# Mutations in a minibinder against a Streptomyces DUF3140 domain-containing protein

The target is a DUF3140 domain-containing protein from Streptomyces.

Target sequence: MSGIDAGELDTLWAEFRGVVNMTSHELSAWLRTAGGDPGRTHGRGVLAILRKRRIDLTAEDVRLMREVLATVRSATATGGAGAGVGERRYRLMSLGHDPLR

Starting binder sequence: SITIEDIDSLFARVMAAAARSSSERQEREFHRLFRSYVSFVDRYDNDEDEEDDDDDWRRLRRMAESMLRELRAAQ

In silico complex, binder last:
């Protein structure tokens, strides 16, 4: 599937863990209380990644990490402007990013 | 008797109310409460002695109920 070399994976992992700053325990608790939000599917994927060693990551995991990075960076780049600031923060927490950390 | 389902149900209600708040203060208060809840649930799941958890749960329950009332009054 995807041909990612070890250097690229190391860089991706470092960036991913820079934005996914919730522990697997915290994220699991958040997802249990957040209900059936569409973001729940991505959050479960993030949770699975947090429980793996880097050597065990799959091509699907790499795609999800890149998607999560793009989503979090886009949301934080626009700042907290406009209505729904709490909704945005809670959506980000469903991806493993707690902006109040 | 206290169950994990009762605890989760209360915090789901607090979360739903907090998500509709535009108050930065209330959001920070909810996050503090959420972290206490995570810590409690972690101990509860790893410790089968439910009797030691009753005082902690009553404290968390009071905090969560107070927060829920505050959030609903503002909306």
């Amino acid at each position: 599937m995807s041909g990612i070399d070890a250097g690229e994976l190391d860089t991706l992992w470092a960036e991913f863990r820079g934005v996914v700053n919730m522990t697997s325990h915290e994220l699991s608790a958040w997802l249990r209380t957040a209900g059936g939000d569409p973001g729940r599917t991505h959050g479960r994927g993030v949770l699975a990644i947090l429980r793996k060693r880097r050597i065990d990551l799959t091509a699907e995991d790499v795609r999800l990490m890149r998607e999560v990075l793009a989503t979090v960076r886009s949301a934080t780049a626009t700042g907290g402007a406009g209505a729904g600031v709490g909704e945005r923060r809670y959506r980000l927490m469903s991806l493993g990013h707690d902006p109040l950390r | 008797s206290i169950t994990i389902e009762d605890i989760d149900s209360l915090f789901a209600r607090v979360m739903a109310a907090a998500a509709r708040s535009s108050s930065e203060r209330q959001e920070r208060e909810f996050h503090r409460l959420f972290r206490s809840y995570v810590s409690f649930v972690d101990r509860y799941d790893n410790d089968e002695d439910e009797e030691d958890d009753d005082d902690d749960w009553r404290r968390l329950r009071r905090m969560a109920e107070s927060m829920l009332r505050e959030l609903r009054a503002a909306q």

All structures and binding outcomes here are computed predictions, and none comes from an assay.

## Methionine in place of Phe34

In the variant with methionine in place of Phe34, on the binder's second helix, the predicted bond with the target is weaker than in the starting design. The mutation trades an aromatic ring for a flexible chain, but neither binder settles into a reliable pose, so contacts cannot explain the difference. The starting design remains the template, the best design so far and the basis for the next variant.

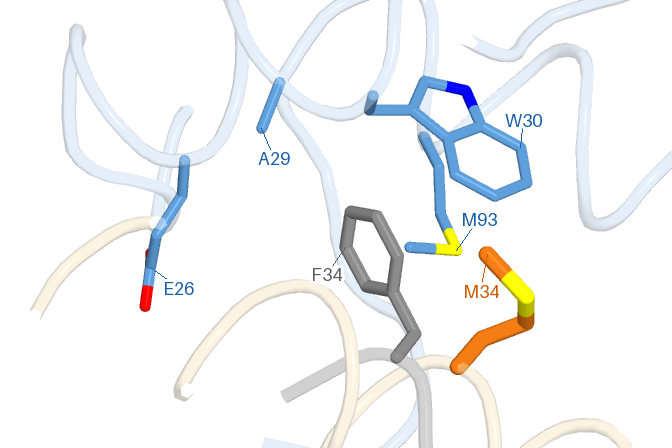
Methionine (orange) in place of binder Phe34 (gray), with target Glu26, Ala29, Trp30 and Met93 (blue). Throughout, dashed lines are the polar contacts of just the one model drawn; the description keeps to bonds found in a majority of the models.

## Isoleucine in place of Phe34

With isoleucine in place of Phe34, the binder is expected to bind worse. Again there is no dependable pose to interpret. Neither nonaromatic substitute matches phenylalanine, and the template keeps it.

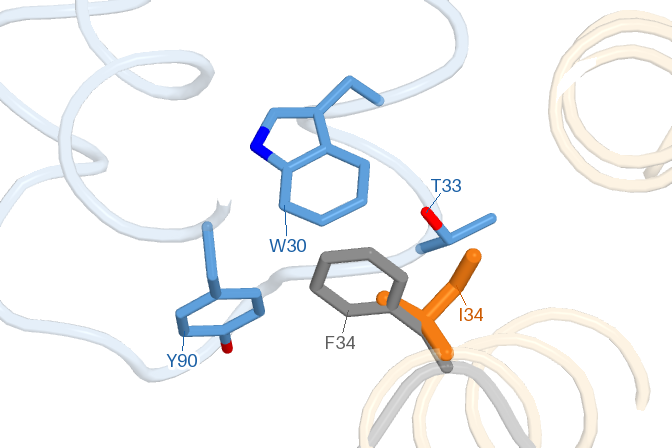
Isoleucine in place of binder Phe34, with the old binder laid onto the new pose, beside target Trp30, Thr33 and Tyr90.

## Asparagine in place of Met15

When asparagine is modeled in place of Met15, on the binder's first helix, the complex is greatly stabilized. A well-defined pose appears, in which Asn15 rests against target Trp30, Thr33 and Tyr90 and hydrogen-bonds to both the side chain and backbone of Thr33. A short amide can make directional bonds that methionine cannot, which may fix the helix in position. This variant becomes the template.

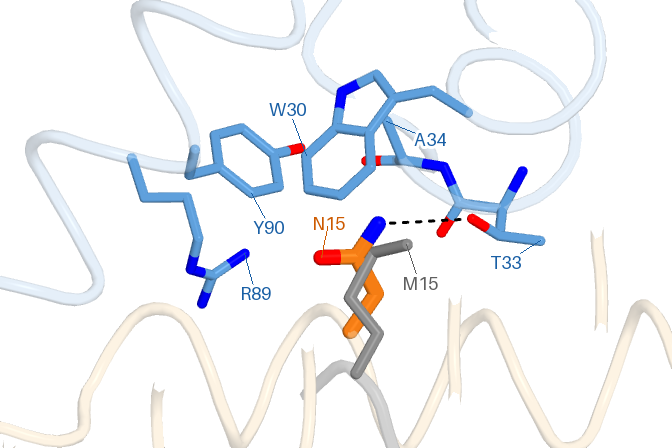
Asparagine in place of binder Met15, with target Trp30, Thr33 and Tyr90.

## Leucine in place of Glu24 and tryptophan in place of His31

The variant with leucine in place of Glu24 and tryptophan in place of His31, both on the second helix, binds far less favorably than the template in simulations, and its pose becomes uncertain. Binder Glu24 only grazes target Val85, whereas His31 hydrogen-bonds to target Asp98 and lies against it and Leu100. A bulky indole could disrupt that fit, though the two mutations cannot be separated. Neither is kept.

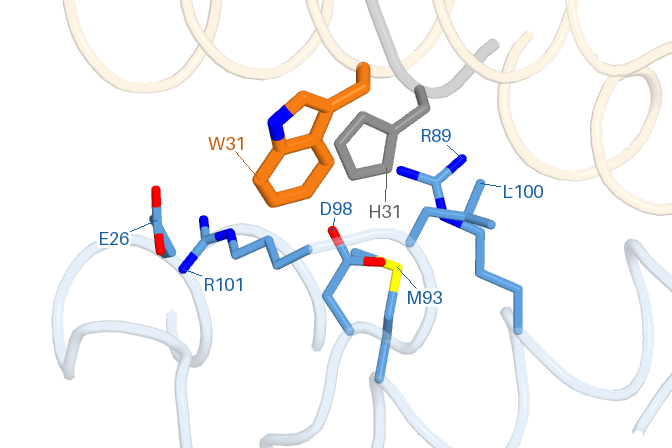
Tryptophan in place of binder His31, with target Met93, Asp98 and Leu100.

## Phenylalanine in place of Tyr37

With phenylalanine in place of Tyr37, on the second helix, the predicted bond is much weaker and no clear pose remains. In the template, this tyrosine sits against target Ala29 and Thr33 and hydrogen-bonds to target Arg32. The mutation removes only the hydroxyl, suggesting that the ring needs its polar tip to hold this site. Tyrosine stays.

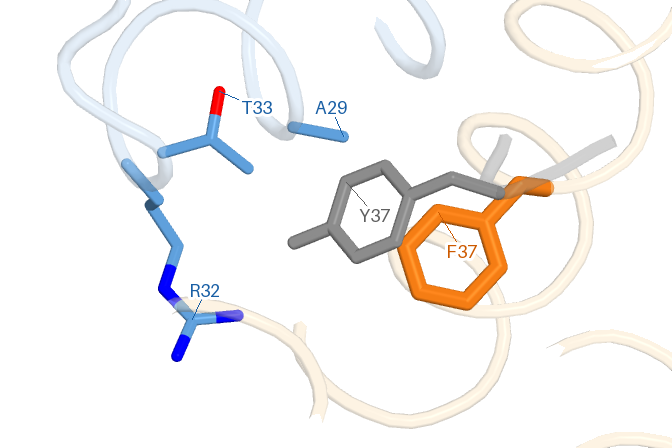
Phenylalanine in place of binder Tyr37, with target Ala29, Arg32 and Thr33.

## Leucine in place of Glu27

If leucine is put in place of Glu27, on the second helix, the binder is expected to bind much worse. The glutamate forms a salt bridge with target Arg89 and also contacts target Val85 and Leu100. Leucine reaches target Gly86 and Arg89 but cannot pair with the charge, and binder Tyr37 loses contact with target Ala29. This template appears to depend on the salt bridge or the positioning it provides, and it keeps Glu27.

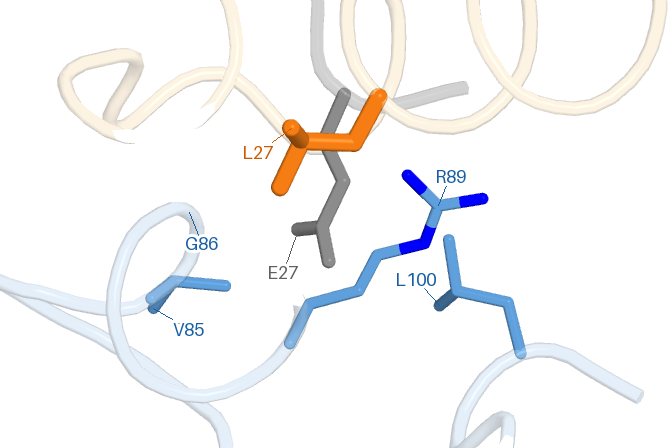
Leucine in place of binder Glu27, with target Val85, Gly86, Arg89 and Leu100.

## Tyrosine in place of Glu27 and arginine in place of His31

Modeling tyrosine in place of Glu27 and arginine in place of His31 strongly destabilizes the complex. Tyr27 meets target Arg89, Met93 and Leu100 and hydrogen-bonds to target Asp98, while Arg31 touches Met93 and forms a salt bridge with Asp98.

However, the salt bridge to Arg89 disappears. Binder Asn15 also parts from target Tyr90, binder Phe30 from target Arg89, and binder Ser21 from the backbone of target Gly86. The larger side chains may gain their contacts by displacing the rest of the binder. Both are dropped.

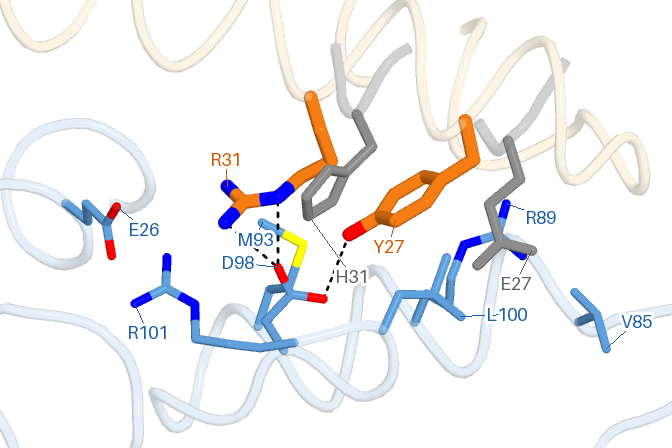
Tyrosine in place of binder Glu27 and arginine in place of binder His31, with target Arg89, Met93, Asp98 and Leu100.

## Arginine in place of Ala16

In simulations, the variant with arginine in place of Ala16, on the first helix, binds about as favorably as the template. Alanine has no lasting contact, and arginine only brushes target Gly35. The position seems peripheral enough to accept a long, charged side chain without benefit. Alanine is retained.

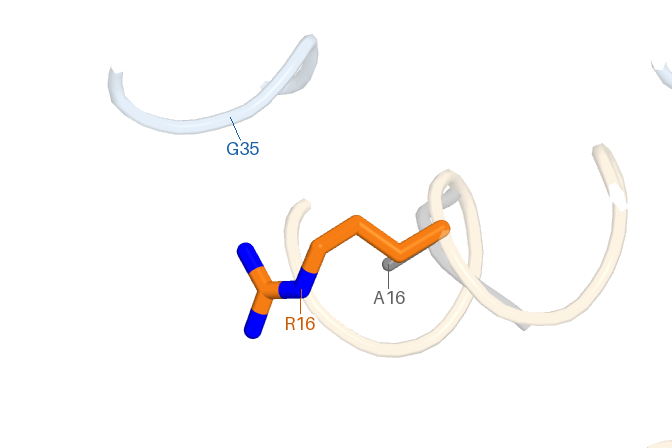
Arginine in place of binder Ala16, with target Gly35.

## Phenylalanine in place of Asn15 and arginine in place of Tyr37

With phenylalanine in place of Asn15 and arginine in place of Tyr37, the predicted bond is far weaker and the pose is unresolved. Phenylalanine cannot reproduce the hydrogen bonds to target Thr33, and arginine puts a positive charge near target Arg32. Either could account for the loss, and neither is carried forward.

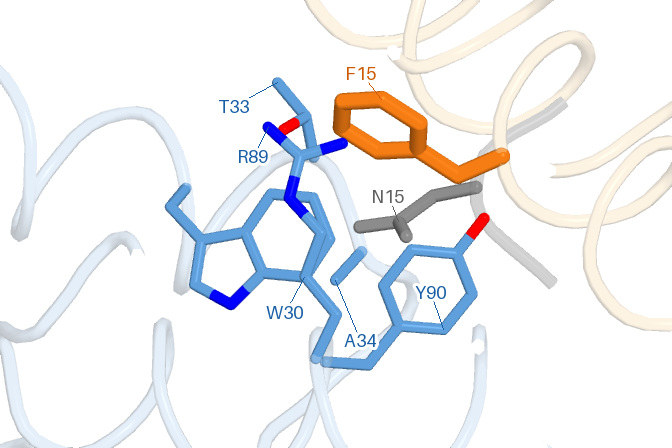
Phenylalanine in place of binder Asn15, with target Trp30, Thr33 and Tyr90.

## Methionine in place of Phe30

Given methionine in place of Phe30, on the second helix, the binder is expected to bind much worse, with no reliable pose. The binder's phenylalanine lies against target Trp30 and Arg89. A flat, rigid ring may suit those planar side chains better than a flexible chain does. The template is unchanged.

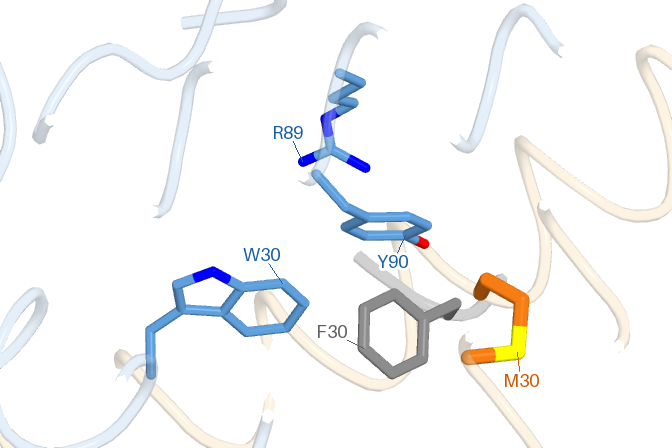
Methionine in place of binder Phe30, with target Trp30, Arg89 and Tyr90.

## Tyrosine in place of Asp8 and histidine in place of Phe30

When tyrosine is modeled in place of Asp8 and histidine in place of Phe30, the complex is stabilized. On the first helix, Tyr8 exchanges the aspartate's salt bridge with target Arg32 for a hydrogen bond and packing against the same residue. His30 gives up the phenylalanine's packing but, while still a flat ring, hydrogen-bonds to target Arg89.

Elsewhere, binder Phe34 gains contact with target Met22 and Glu26, and binder Tyr37 bonds to the backbone of target Ala29. Binder Phe11 and Asn15 loosen against target Thr33, although Asn15 keeps one hydrogen bond there. The binder seems to reseat slightly, and neither mutation can be credited alone. Both enter the template.

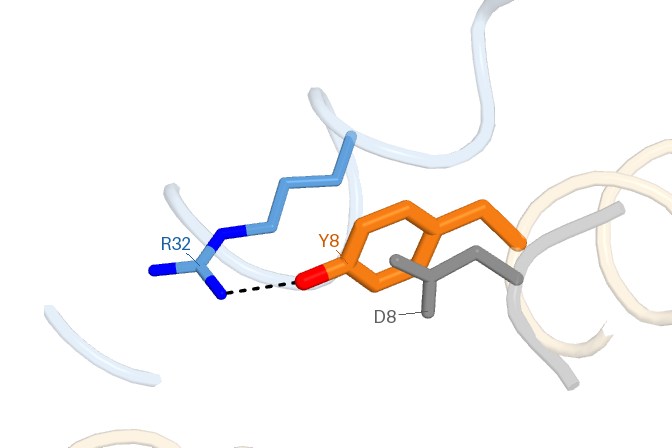
Tyrosine in place of binder Asp8, with target Arg32.

## Isoleucine in place of Tyr8 and threonine in place of Asp42

The variant with isoleucine in place of Tyr8 and threonine in place of Asp42 binds far less favorably in simulations and has no settled pose. Isoleucine lacks the polar group that both aspartate and tyrosine offer target Arg32. Binder Asp42, on the second helix, only skims target His25, so position 8 is the likelier cause, though this is not isolated. Neither mutation is kept.

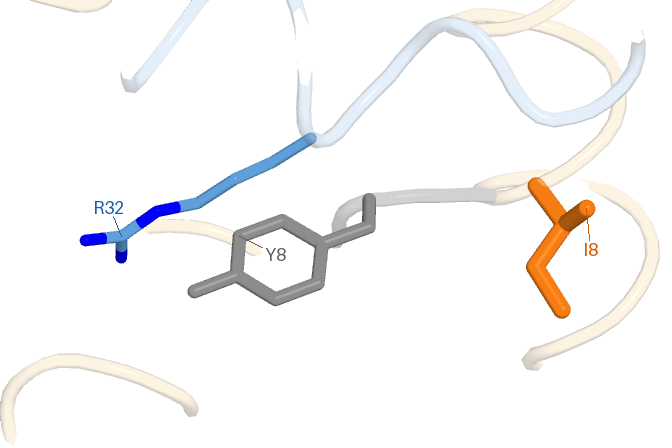
Isoleucine in place of binder Tyr8, with the variant laid onto the earlier design's pose, beside target Arg32.

## Methionine in place of Ala18 and asparagine in place of Tyr37

With methionine in place of Ala18 and asparagine in place of Tyr37, the predicted bond is much weaker and the pose becomes uncertain. Ala18, on the first helix, just reaches target Gly86, where methionine could crowd the backbone. Asparagine is probably too short to reproduce tyrosine's hydrogen bond to target Ala29 and its packing against Ala29 and Thr33. Their separate effects are unknown, and both are discarded.

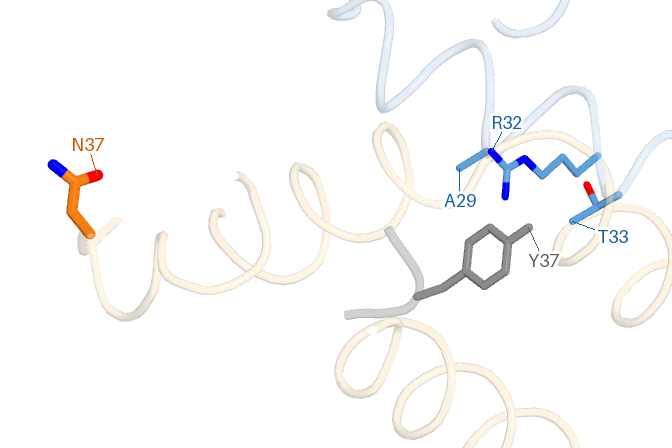
Asparagine in place of binder Tyr37, with the variant laid onto the earlier design's pose, beside target Ala29, Arg32 and Thr33.

## Aspartate in place of Ser22

If aspartate is put in place of Ser22, in the loop between the binder's first two helices, binding is expected to be much worse. Local contacts hardly explain this: serine grazes target Val85, and aspartate grazes it and Gly84. Farther away, binder Phe34 leaves target Met22 and Glu26, and binder Asp45 loses its salt bridge with target Arg32. An altered loop may shift the second helix. Serine stays.

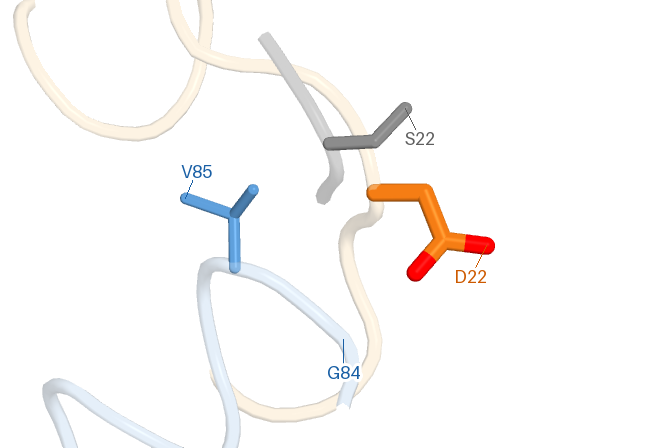
Aspartate in place of binder Ser22, with target Gly84 and Val85.

## Glutamine in place of Phe11 and glutamate in place of Val41

Modeling glutamine in place of Phe11 and glutamate in place of Val41 greatly destabilizes the complex, leaving no dependable pose. Phe11, on the first helix, has only marginal contact with target Thr33, while Val41, on the second, presses against target Arg32. Glutamate might seem a natural partner for that arginine, but removing two hydrophobic side chains could weaken the interface or the binder's own fold. Neither mutation is adopted.

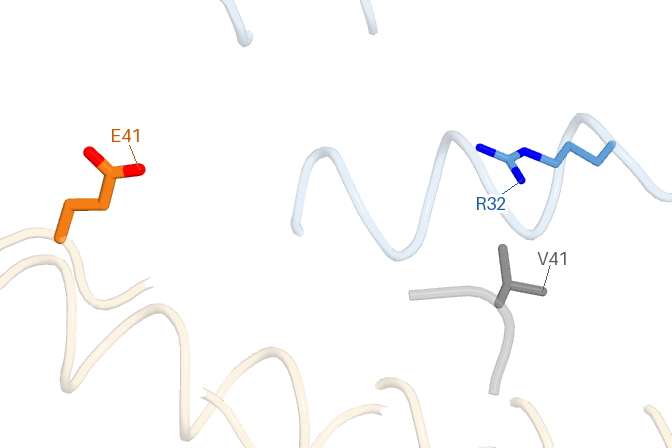
Glutamate in place of binder Val41, with the variant laid onto the earlier design's pose, beside target Arg32.

## Leucine in place of Glu27, alongside Tyr8 and His30

On the current template, the variant with leucine in place of Glu27 binds about equally well in simulations. Contacts with target Val85, Gly86 and Leu100 replace the salt bridge to target Arg89. The same mutation was very costly before Tyr8 and His30 arrived, perhaps because His30 now gives Arg89 another polar partner. With no gain, Glu27 remains.

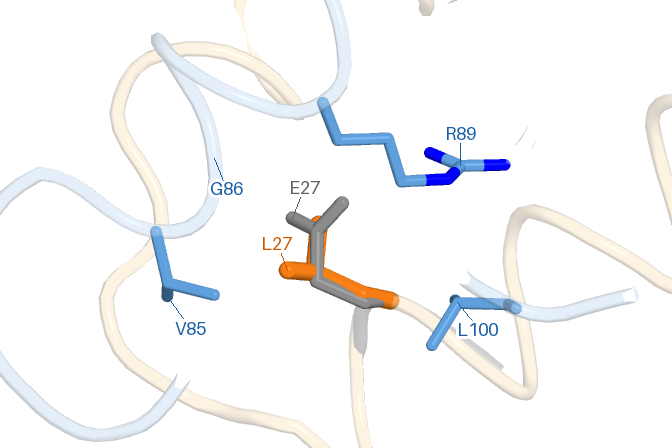
Leucine in place of binder Glu27, with target Val85, Gly86, Arg89 and Leu100.

## Tryptophan in place of Glu27

With tryptophan in place of Glu27, the predicted bond is about as strong as in the template. The salt bridge gives way to packing against target Val85, Gly86 and Arg89. Binder Arg28 gains contact with target Leu100, and binder His30 with target Trp30. Meanwhile, binder Ser21 loses its backbone bond to target Gly86, and binder Phe34 leaves target Glu26. These changes appear to cancel, and the template stands.

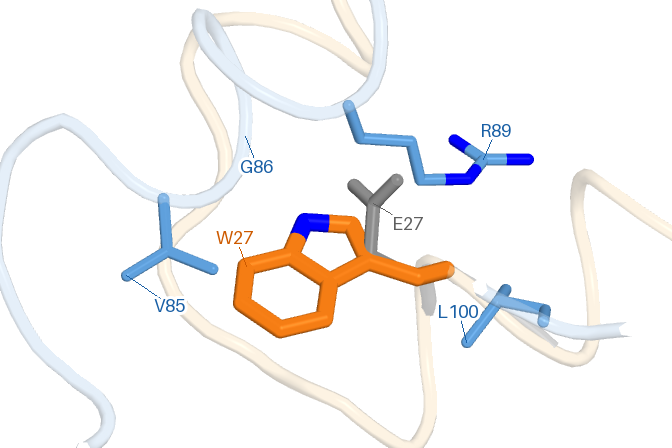
Tryptophan in place of binder Glu27, with target Val85, Gly86, Arg89 and Leu100.

## Valine in place of Glu27 and tyrosine in place of Asp42

With valine in place of Glu27 and tyrosine in place of Asp42, the binder is expected to bind about equally well. Valine loses the salt bridge but nestles against target Arg89 and Leu100, and tyrosine makes fuller contact with target His25 than aspartate does. Binder Phe11 regains target Thr33, while binder Phe34 loses target Glu26. The added packing seems only to offset the losses, and neither mutation is kept.

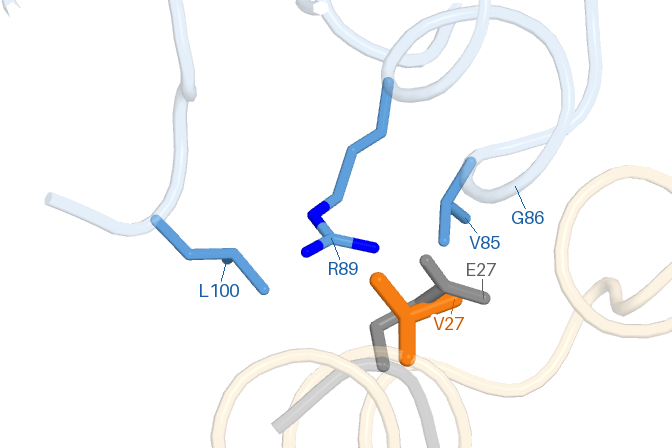
Valine in place of binder Glu27, with target Val85, Gly86, Arg89 and Leu100.

## The best design

The best design carries tyrosine in place of Asp8, asparagine in place of Met15 and histidine in place of Phe30. It has a well-defined modeled interface and is predicted to bind far better than the starting design.

Final binder sequence: SITIEDIYSLFARVNAAAARSSSERQEREHHRLFRSYVSFVDRYDNDEDEEDDDDDWRRLRRMAESMLRELRAAQ

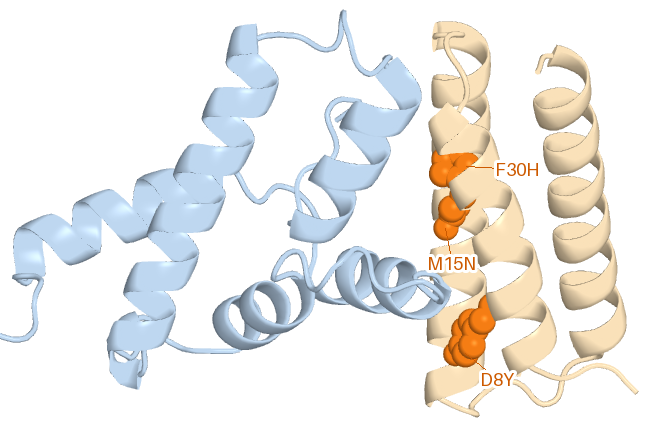
The whole final complex, with the target pale blue, the binder pale orange and the side chains that differ from the start as orange spheres.

## What this target wants from a binder

The predictions favor a small polar side chain at binder position 15, where asparagine bonds to target Thr33 and rests against target Trp30. They also favor tyrosine at 37, hydroxyl included, against target Ala29 and Thr33. Binder Phe34 supplies a broad contact with target Met22, Glu26, Trp30 and Met93, although its substitutes were tested only before a clear pose emerged.

The target's charged residues are best met by side chains that can hydrogen-bond, supported by nearby packing. Target Arg32 is surrounded by binder Tyr8, Val41 and Asp45, target Arg89 pairs with binder Glu27 and His30, and target Asp98 bonds to binder His31. The evidence for Tyr8, His30, His31 and Val41 comes from paired mutations. With Tyr8 and His30 present, position 27 also accepts hydrophobic residues, without predicted gain.

The models also favor preserving the end of the first helix and its loop, where binder Ala19 and Ser21 form backbone bonds with target Glu87 and Gly86, respectively. They argue against aspartate at binder position 22, methionine at 30, removing the hydroxyl at 37, and replacing Glu27 while Arg89 lacks another polar partner. New local contacts bring no predicted benefit when established ones are lost in exchange.